Biochemist: The target is a hydrogenase maturation protease from Planctomycetota: MKSGALDHLILVVVGASLRGEMMDRPLGYRIADEIRQRLGKTSLWQTLVISDVLYLNDQRLTCLPTVSIGGPGVNNLAGVLYRELSPVLTVDGVLVVQMDPDQQDHRCSLWGMNHEQTVEALELFLKLGHLDHFLAGVTGQTQVK

The starting design is an 89-residue minibinder: DDFAEPFFEFLIDFQFGGFDPDELIERLEEMLEKIEEEYEKVKDDEKGKEVVEELIEFVEEVEEDPDDRYEFQYVKDEIILVVLELLDQ

Folding the sequences together gives this model.
Amino acid sequence: MKSGALDHLILVVVGASLRGEMMDRPLGYRIADEIRQRLGKTSLWQTLVISDVLYLNDQRLTCLPTVSIGGPGVNNLAGVLYRELSPVLTVDGVLVVQMDPDQQDHRCSLWGMNHEQTVEALELFLKLGHLDHFLAGVTGQTQVK
Amino acid sequence: DDFAEPFFEFLIDFQFGGFDPDELIERLEEMLEKIEEEYEKVKDDEKGKEVVEELIEFVEEVEEDPDDRYEFQYVKDEIILVVLELLDQ
Repeated sequence: MKSGALDHLILVVVGASLRGEMMDRPLGYRIADEIRQRLGKTSLWQTLVISDVLYLNDQRLTCLPTVSIGGPGVNNLAGVLYRELSPVLTVDGVLVVQMDPDQQDHRCSLWGMNHEQTVEALELFLKLGHLDHFLAGVTGQTQVK
Repeated sequence: DDFAEPFFEFLIDFQFGGFDPDELIERLEEMLEKIEEEYEKVKDDEKGKEVVEELIEFVEEVEEDPDDRYEFQYVKDEIILVVLELLDQ
């Protein structure tokens, strides 16, 4: 199957559980907004927040650039990525940011041991330039400003 | 196909929650017009017809309670599957 609608789509994946939807989906919307701001309103790239259940059950989605939010206890994708990606940031085993430093794999994973620490992982992902690095790899363009 | 890209754009804008109620209703009415145009193209195909009817139901549910959009994320995921089926055509 070939689809032009998916060519410039970045996925943000949150857990489908009640806690994942209530707690982490707002963080998903936040990072989607951060992506939108960095790429600019004239960009062809779009960002969509979806559940781990949808993502993991459709191969059309699993090949797309992806930001996973929430730990393995609430988000099954986080469990998959924990085994497959190297950490770029950990703090005493409490915060996890995983991303391929070479950007050959355009999936990344952000979480902590509880919701507040997942928020902290997201904040560090933004502040330390990891989102900018991810987007440069995904789009092939360095983010300006 | 002509419909799938605008519907993805709507879903993206909808997730940000930036519309006031009047603007949201206007966007939903525009989307219903496009869905009804797609329905005419697929009305003789039972699978295509089912797909379009699910999209209509989603839009009508949001119109009934525009402030509840974040509470029905499973419905959003199912609608994404419906749009993916349209893209396969």

Which site are we considering?

Structural biologist: A target surface combining helices, including Arg25, Tyr29, Asp33, Arg36, Leu54 and Arg60, with a strand from Gln46 to Ser51. Nothing here is measured: every structure and outcome is a computed prediction. The starting binder, our first reference, has no reliably predicted position on the target.

Biochemist: Does Glu63→Asn + Tyr70→Leu + Asp77→Ser in the binder strengthen or weaken the predicted complex?

Structural biologist: Weakens it. The third and fourth helices each lose a negative charge, but neither design docks convincingly, so contacts cannot say why.

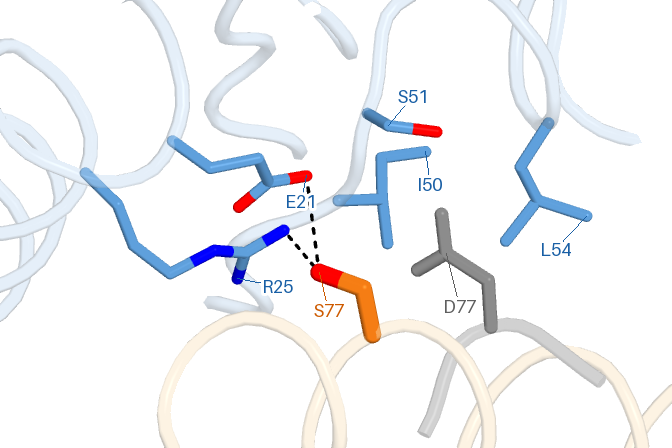
Asp77→Ser near target Glu21, Arg25, Ser51 and Leu54, with old side chains gray, new ones orange and target residues blue. The close-ups each come from a single predicted structure, whose polar contacts are dashed; the text follows the consensus of the predictions, so the two can differ.

Biochemist: Is binding predicted to be better with Tyr74→His + Leu84→Tyr?

Structural biologist: No, worse. The fourth helix gets a smaller ring at 74 and a bulkier one at 84, and placement stays uncertain.

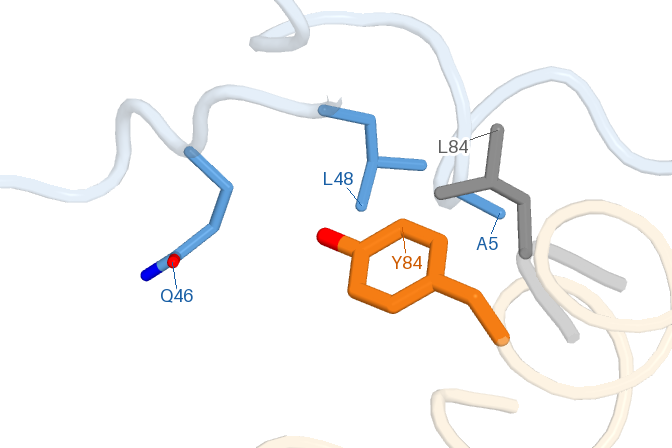
Leu84→Tyr near target Ala5, Gln46 and Leu48, with the old binder laid onto the new pose.

Biochemist: Should the Ile12→Tyr + Gln15→Gly + Asp77→Ser mutant bind more tightly or more loosely than the reference?

Structural biologist: More loosely, by prediction. The first helix gains a ring, the following loop loses a side chain and the fourth helix loses a charge, with no dependable contacts to interpret.

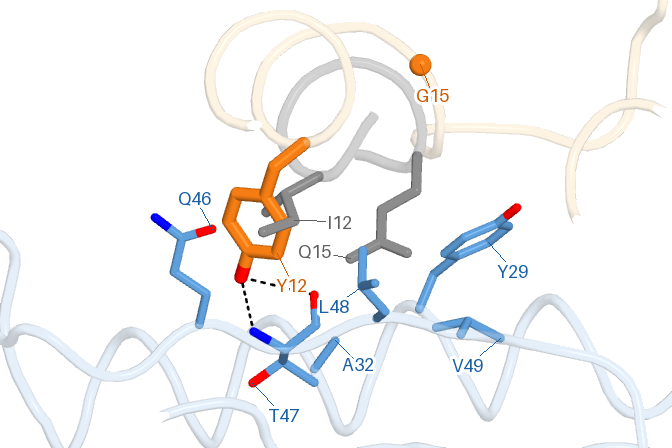
Ile12→Tyr + Gln15→Gly near target Tyr29, Ala32 and Gln46 to Val49.

Biochemist: What does Ile12→Thr + Leu81→Asn + Leu84→Trp do to the modelled complex?

Structural biologist: Weakens it. Two hydrophobic side chains turn polar and a third grows much larger, and the binder remains unplaced.

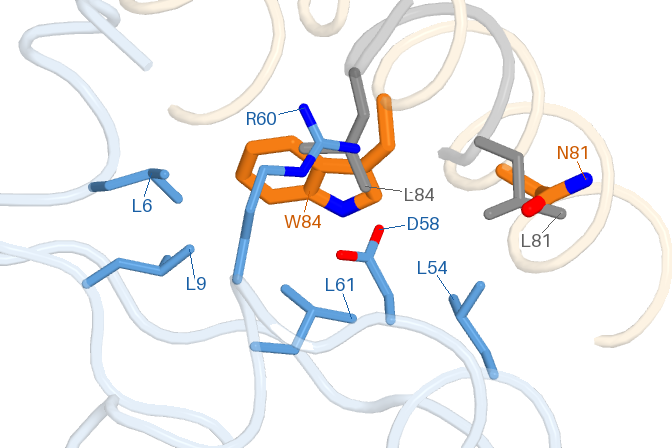
Leu81→Asn + Leu84→Trp near target Leu6, Leu54, Arg60 and Leu61.

Biochemist: Does predicted binding improve with Gln15→Tyr + Leu84→Phe + Asp88→Met?

Structural biologist: No, it worsens. Extra hydrophobic surface on the loop and fourth helix produces no settled interface.

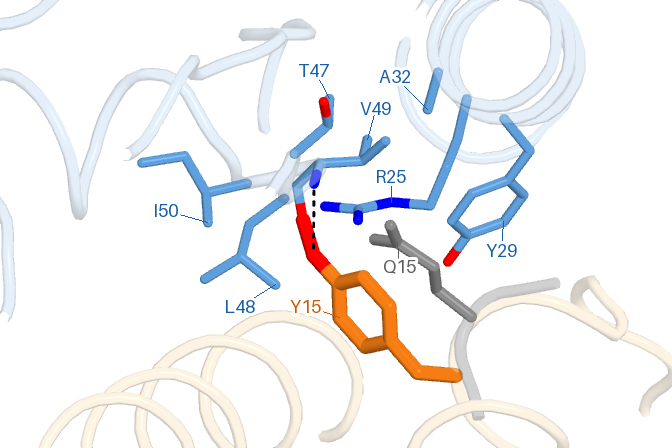
Gln15→Tyr near target Arg25, Tyr29 and Thr47 to Ile50.

Biochemist: Is the Leu84→Asn + Asp88→Ala mutant expected to bind more tightly or more loosely?

Structural biologist: More loosely. The end of the fourth helix gives up a hydrophobic group and a charge, though the docking is too uncertain to blame either.

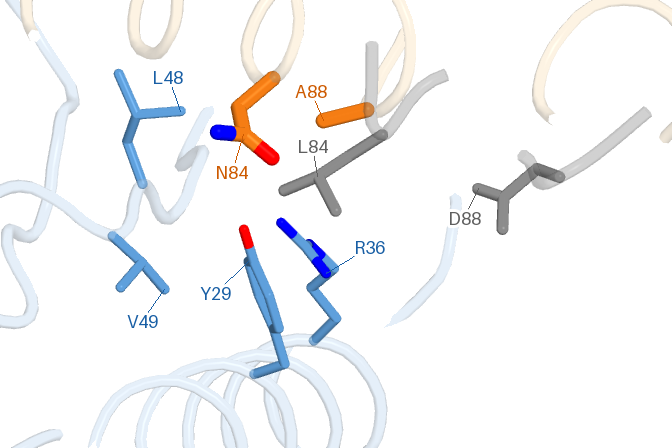
Leu84→Asn + Asp88→Ala near target Tyr29, Arg36 and Leu48, with the old binder laid onto the new pose.

Biochemist: Does Gln73→His + Tyr74→Gln strengthen or weaken the computed complex?

Structural biologist: Neither. These fourth-helix neighbors roughly trade a ring and an amide, and the binder still finds no definite position.

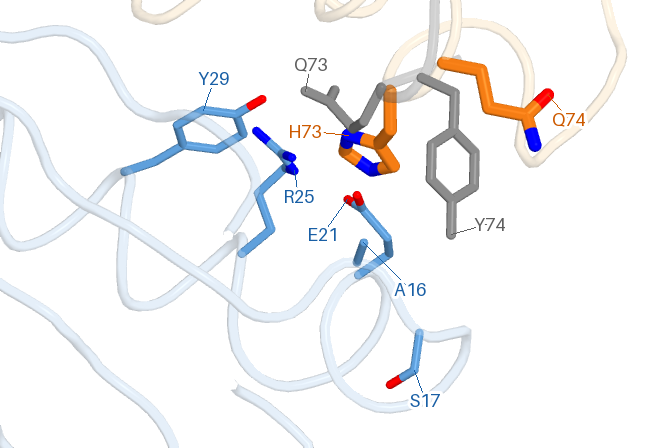
Gln73→His + Tyr74→Gln near target Ser17, Glu21, Arg25 and Tyr29.

Biochemist: Is predicted binding better with Phe8→Pro + Tyr74→Ala + Asp88→Lys?

Structural biologist: No, worse. Two rings go and a charge reverses. Proline may also disturb the first helix, but there is no trustworthy pose to check.

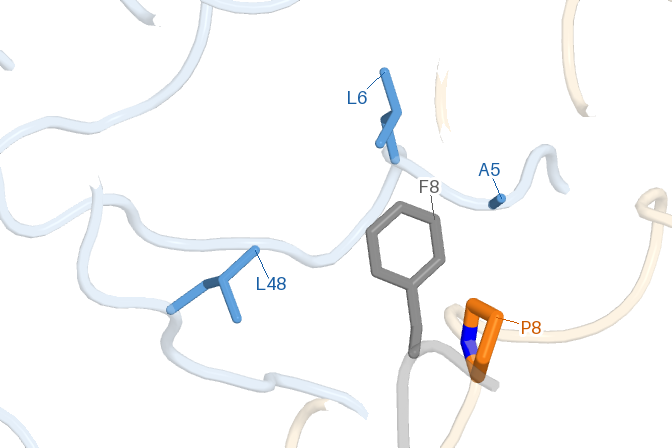
Phe8→Pro near target Ala5, Leu6 and Leu48.

Biochemist: Is the modelled grip tighter or looser with Ile12→Leu + Asp77→Tyr + Asp88→Asn?

Structural biologist: Looser. A conservative first-helix swap accompanies the loss of two fourth-helix acids, again without interpretable contacts. The starting design remains the reference.

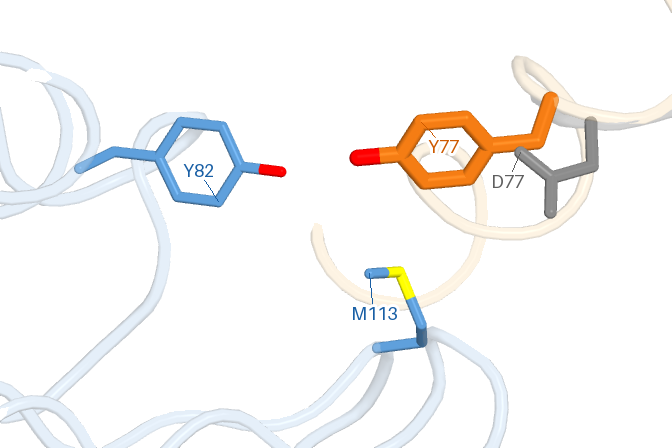
Asp77→Tyr near target Tyr82 and Met113, with the old binder laid onto the new pose.

Biochemist: Does Phe16→Tyr + Gly17→Pro + Glu26→Lys strengthen or weaken the predicted complex?

Structural biologist: Strengthens it, and this mutant becomes the reference. A defined pose appears, with the binder's loop residue Tyr16 resting against target Ala32, Asp33 and Arg36. Binder Pro17 and second-helix Lys26 make no consistent target contact. The hydroxyl may suit that charged patch, and proline may stiffen the loop, but the three edits cannot be credited separately.

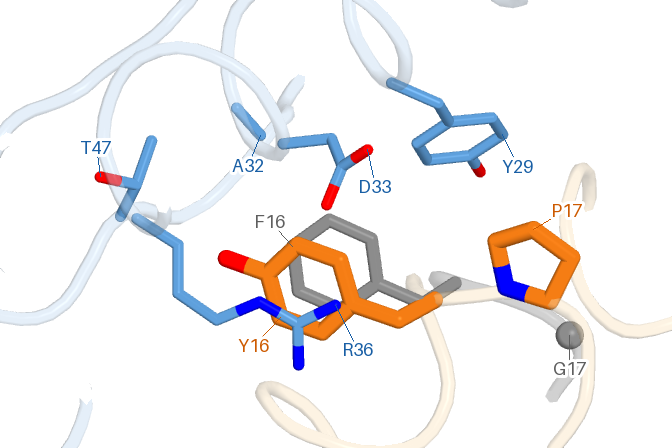
Phe16→Tyr + Gly17→Pro near target Tyr29, Ala32, Asp33 and Arg36.

Biochemist: Is binding expected to improve with Phe8→Val + Tyr74→Val + Asp88→Val?

Structural biologist: No, it is far worse, and the pose dissolves. In the reference, binder Phe8 lies against target Ala5, Leu9 and Leu48, binder Asp88 forms a salt bridge with target Arg60, and binder Tyr74 only grazes target Glu21. Valine offers neither the ring's reach nor the acid's charge, which plausibly explains the loss.

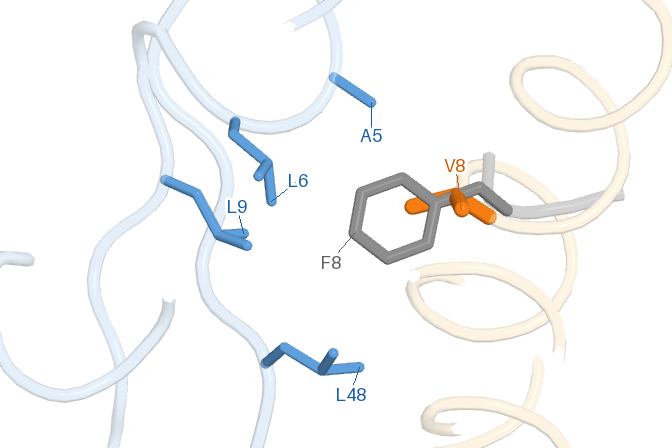
Phe8→Val near target Ala5, Leu6, Leu9 and Leu48.

Biochemist: Should the Gln15→Gly + Tyr16→Ile + Gln89→Val mutant bind more tightly or more loosely?

Structural biologist: Far more loosely, in a prediction with no firm placement. The reference's Gln15 hydrogen-bonds to the backbone of target Thr47 and Val49, while its terminal Gln89 hardly reaches target Lys2. Removing Gln15 and Tyr16 together probably leaves the binder's loop little to hold with.

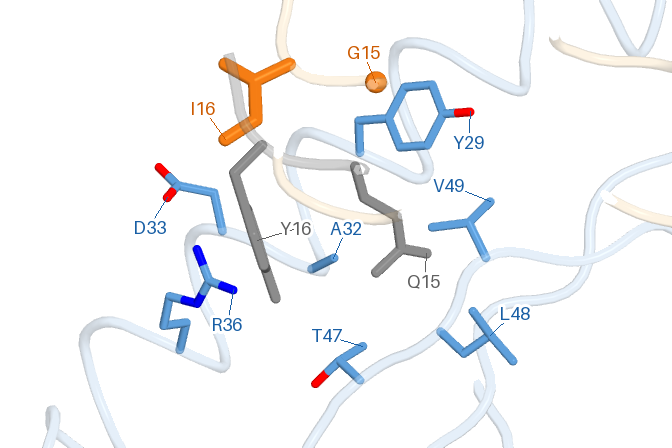
Gln15→Gly + Tyr16→Ile near target Tyr29, Asp33, Arg36, Thr47 and Val49.

Biochemist: What does Phe8→Met + Ile12→Val + Leu81→Tyr do to the computed complex?

Structural biologist: Weakens it, though a pose survives. Binder Met8 keeps target Leu9 but loses Ala5 and Leu48, and binder Val12 meets target Gln46 as isoleucine does. Binder Tyr81 only skims target Leu54, where leucine sits snugly. Elsewhere, binder Gln15 and Pro17 gain contacts with target Tyr29, and binder Lys76 approaches the like-charged target Arg25. Poorer hydrophobic packing seems the likeliest cost.

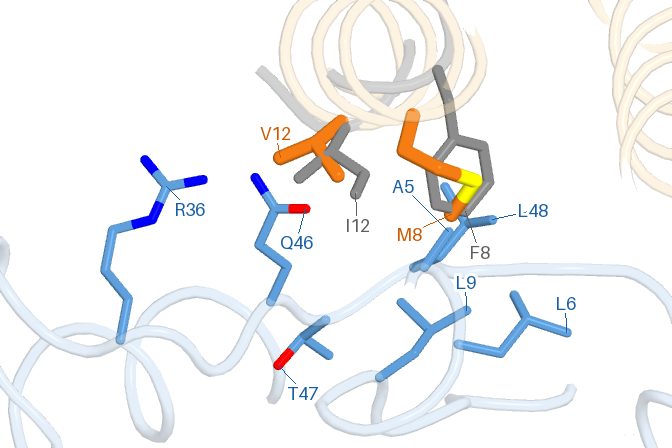
Phe8→Met + Ile12→Val near target Ala5, Leu9, Gln46 and Leu48.

Biochemist: Is predicted binding better with Ile12→Leu + Gln15→Ile + Tyr16→Phe?

Structural biologist: No, far worse, with no reliable docking. Isoleucine cannot reproduce the side-chain hydrogen bonding of binder Gln15, and phenylalanine lacks a hydroxyl for the patch around target Asp33. Either could matter, as could the reshaped side chain beside target Gln46.

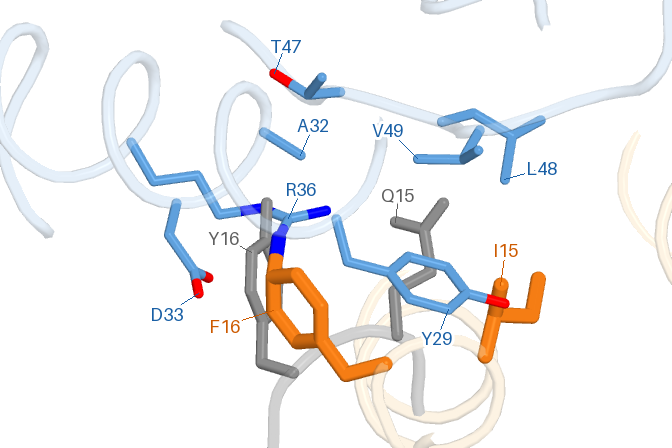
Gln15→Ile + Tyr16→Phe near target Tyr29, Asp33, Arg36 and Val49.

Biochemist: Is the Gln73→Tyr + Glu85→Gln mutant expected to bind more tightly or more loosely?

Structural biologist: Far more loosely, and its position becomes uncertain. In the reference, binder Glu85 pairs with target Arg60, a salt bridge that neutral glutamine cannot make. Binder Gln73 only brushes target Arg25 and Tyr29, so a ring there might also crowd them.

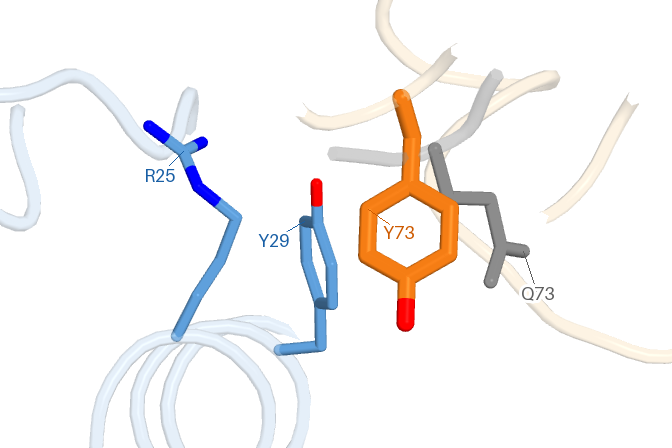
Gln73→Tyr near target Arg25 and Tyr29.

Biochemist: Does Tyr16→Ile + Tyr74→Gln + Val83→Ile strengthen or weaken the modelled complex?

Structural biologist: Weakens it greatly, leaving no defined pose. The reference's Tyr74 and Val83 make little or no target contact, so suspicion falls on losing Tyr16 from the target helix. Every mutant replacing that tyrosine fares badly, although none replaces it alone.

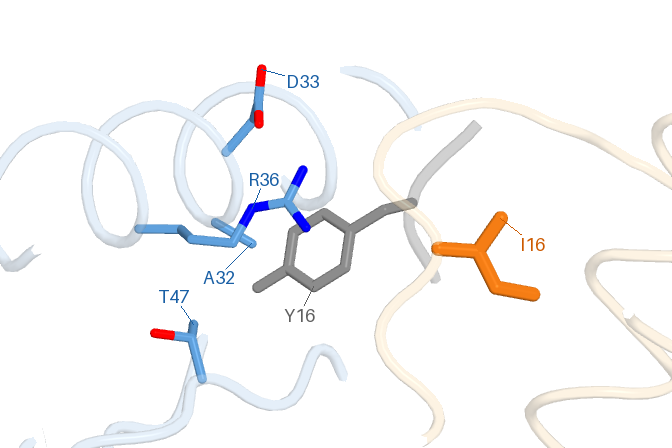
Tyr16→Ile near target Ala32, Asp33 and Arg36, with the mutant laid onto the earlier design's pose.

Biochemist: Does predicted binding improve with Ile12→Tyr + Gln15→Gly + Asp77→Ser on the present reference?

Structural biologist: Yes, greatly, and this becomes the reference. The pose shifts. Whereas binder Ile12 packs only on target Gln46, Tyr12 nestles among target Tyr29, Ala32, Arg36 and Thr47, hydrogen-bonding to Asp33 and, through its own backbone, to Tyr29. Binder Gly15 gives up glutamine's hydrogen bonds to the strand, perhaps making room. Binder Ser77 keeps aspartate's contact with target Leu54 and escapes the like charge of target Glu21, but sacrifices a salt bridge to Arg25 and hydrogen bonds to Ser51.

Binder Glu5 and Phe8 also gain target Gln46, while binder Tyr16 leaves target Ala32 and Arg36. These same edits hurt the starting design, so their benefit apparently depends on the three already carried forward.

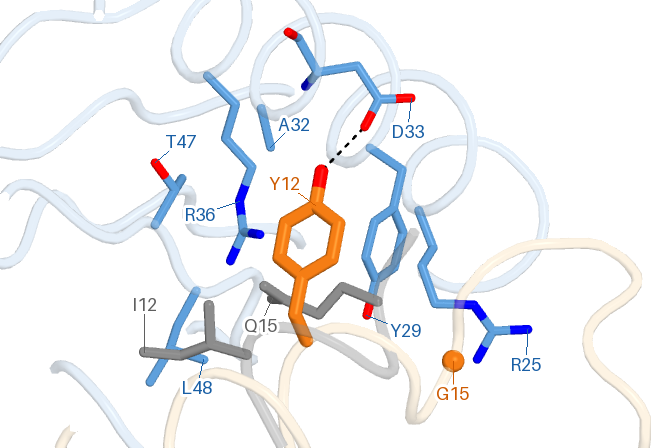
Ile12→Tyr + Gln15→Gly near target Tyr29, Ala32, Asp33, Arg36 and Thr47.

Biochemist: Is the modelled grip tighter or looser with Asp1→Glu + Glu9→Val + Ile80→Met?

Structural biologist: Far looser, with no dependable pose. The reference's Glu9 forms a salt bridge with target Arg36 and a hydrogen bond with target Gln46, both beyond valine's side chain. Flexible methionine may also fit target Leu54 less well than binder Ile80 does. Binder Asp1, making only glancing contact, is a less likely cause.

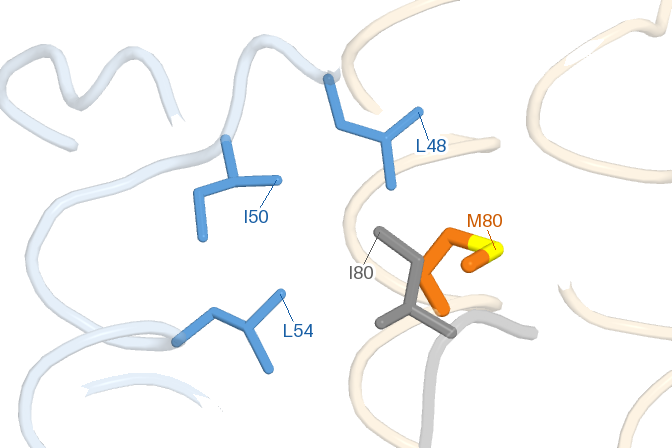
Ile80→Met near target Leu48, Ile50 and Leu54, with the mutant laid onto the earlier design's pose.

Biochemist: Does Glu29→Arg + Glu85→Asp strengthen or weaken the predicted complex?

Structural biologist: Strengthens it, and both edits are kept. In the shifted pose, binder Glu85 scarcely reaches target Arg60, whereas Asp85 forms a salt bridge with it. The shorter acid may position its charge better. Binder position 29, in the second helix, makes no lasting target contact either way, though an indirect contribution remains possible.

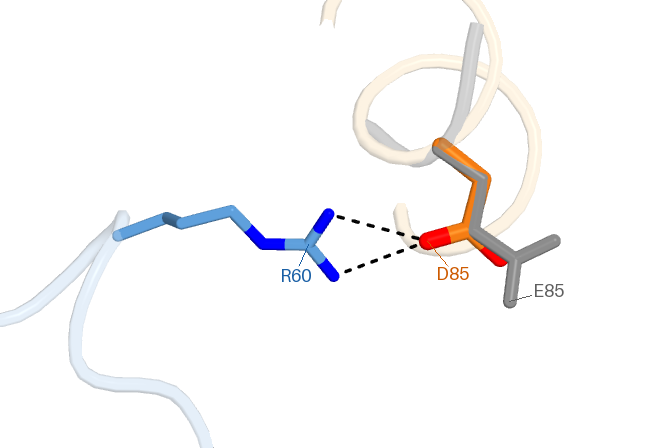
Glu85→Asp beside target Arg60.

Biochemist: Which design is best overall?

Structural biologist: That last mutant, predicted to bind far better than the start, with a confidently modelled interface. It carries Ile12→Tyr + Gln15→Gly + Phe16→Tyr + Gly17→Pro + Glu26→Lys + Glu29→Arg + Asp77→Ser + Glu85→Asp.

Its sequence is: DDFAEPFFEFLYDFGYPGFDPDELIKRLREMLEKIEEEYEKVKDDEKGKEVVEELIEFVEEVEEDPDDRYEFQYVKSEIILVVLDLLDQ

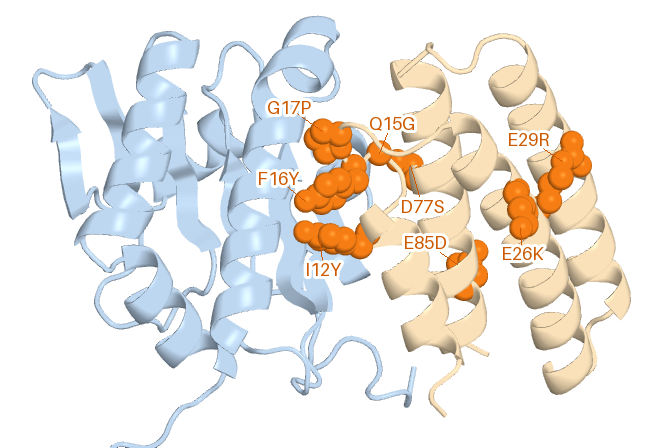
The whole final complex, with the target pale blue, the binder pale orange and side chains differing from the start as orange spheres.

Biochemist: What does this target want from a binder?

Structural biologist: The predictions favor tyrosines at binder positions 12 and 16, whose rings pack on target Tyr29 and whose hydroxyls suit target Asp33. In that arrangement, the binder's loop has a compact Gly15, and Pro17 lies against target Pro26 and Tyr29.

They also favor hydrophobic side chains facing the target's leucines: binder Phe8 on target Leu6, Leu9 and Leu48, binder Ile80 and Leu81 on target Leu54 alongside a small Ser77, and binder Leu84 and Leu87 around target Leu6. Acids at binder 85 and 88 pair with target Arg60.

The modelled results argue against replacing the ring at binder 8 or the tyrosine at 16, swapping the leucines at 81 or 84 for polar or aromatic residues, and neutralizing the acids at 9, 85 or 88. Every mutant combines edits, so each of these preferences is an inference.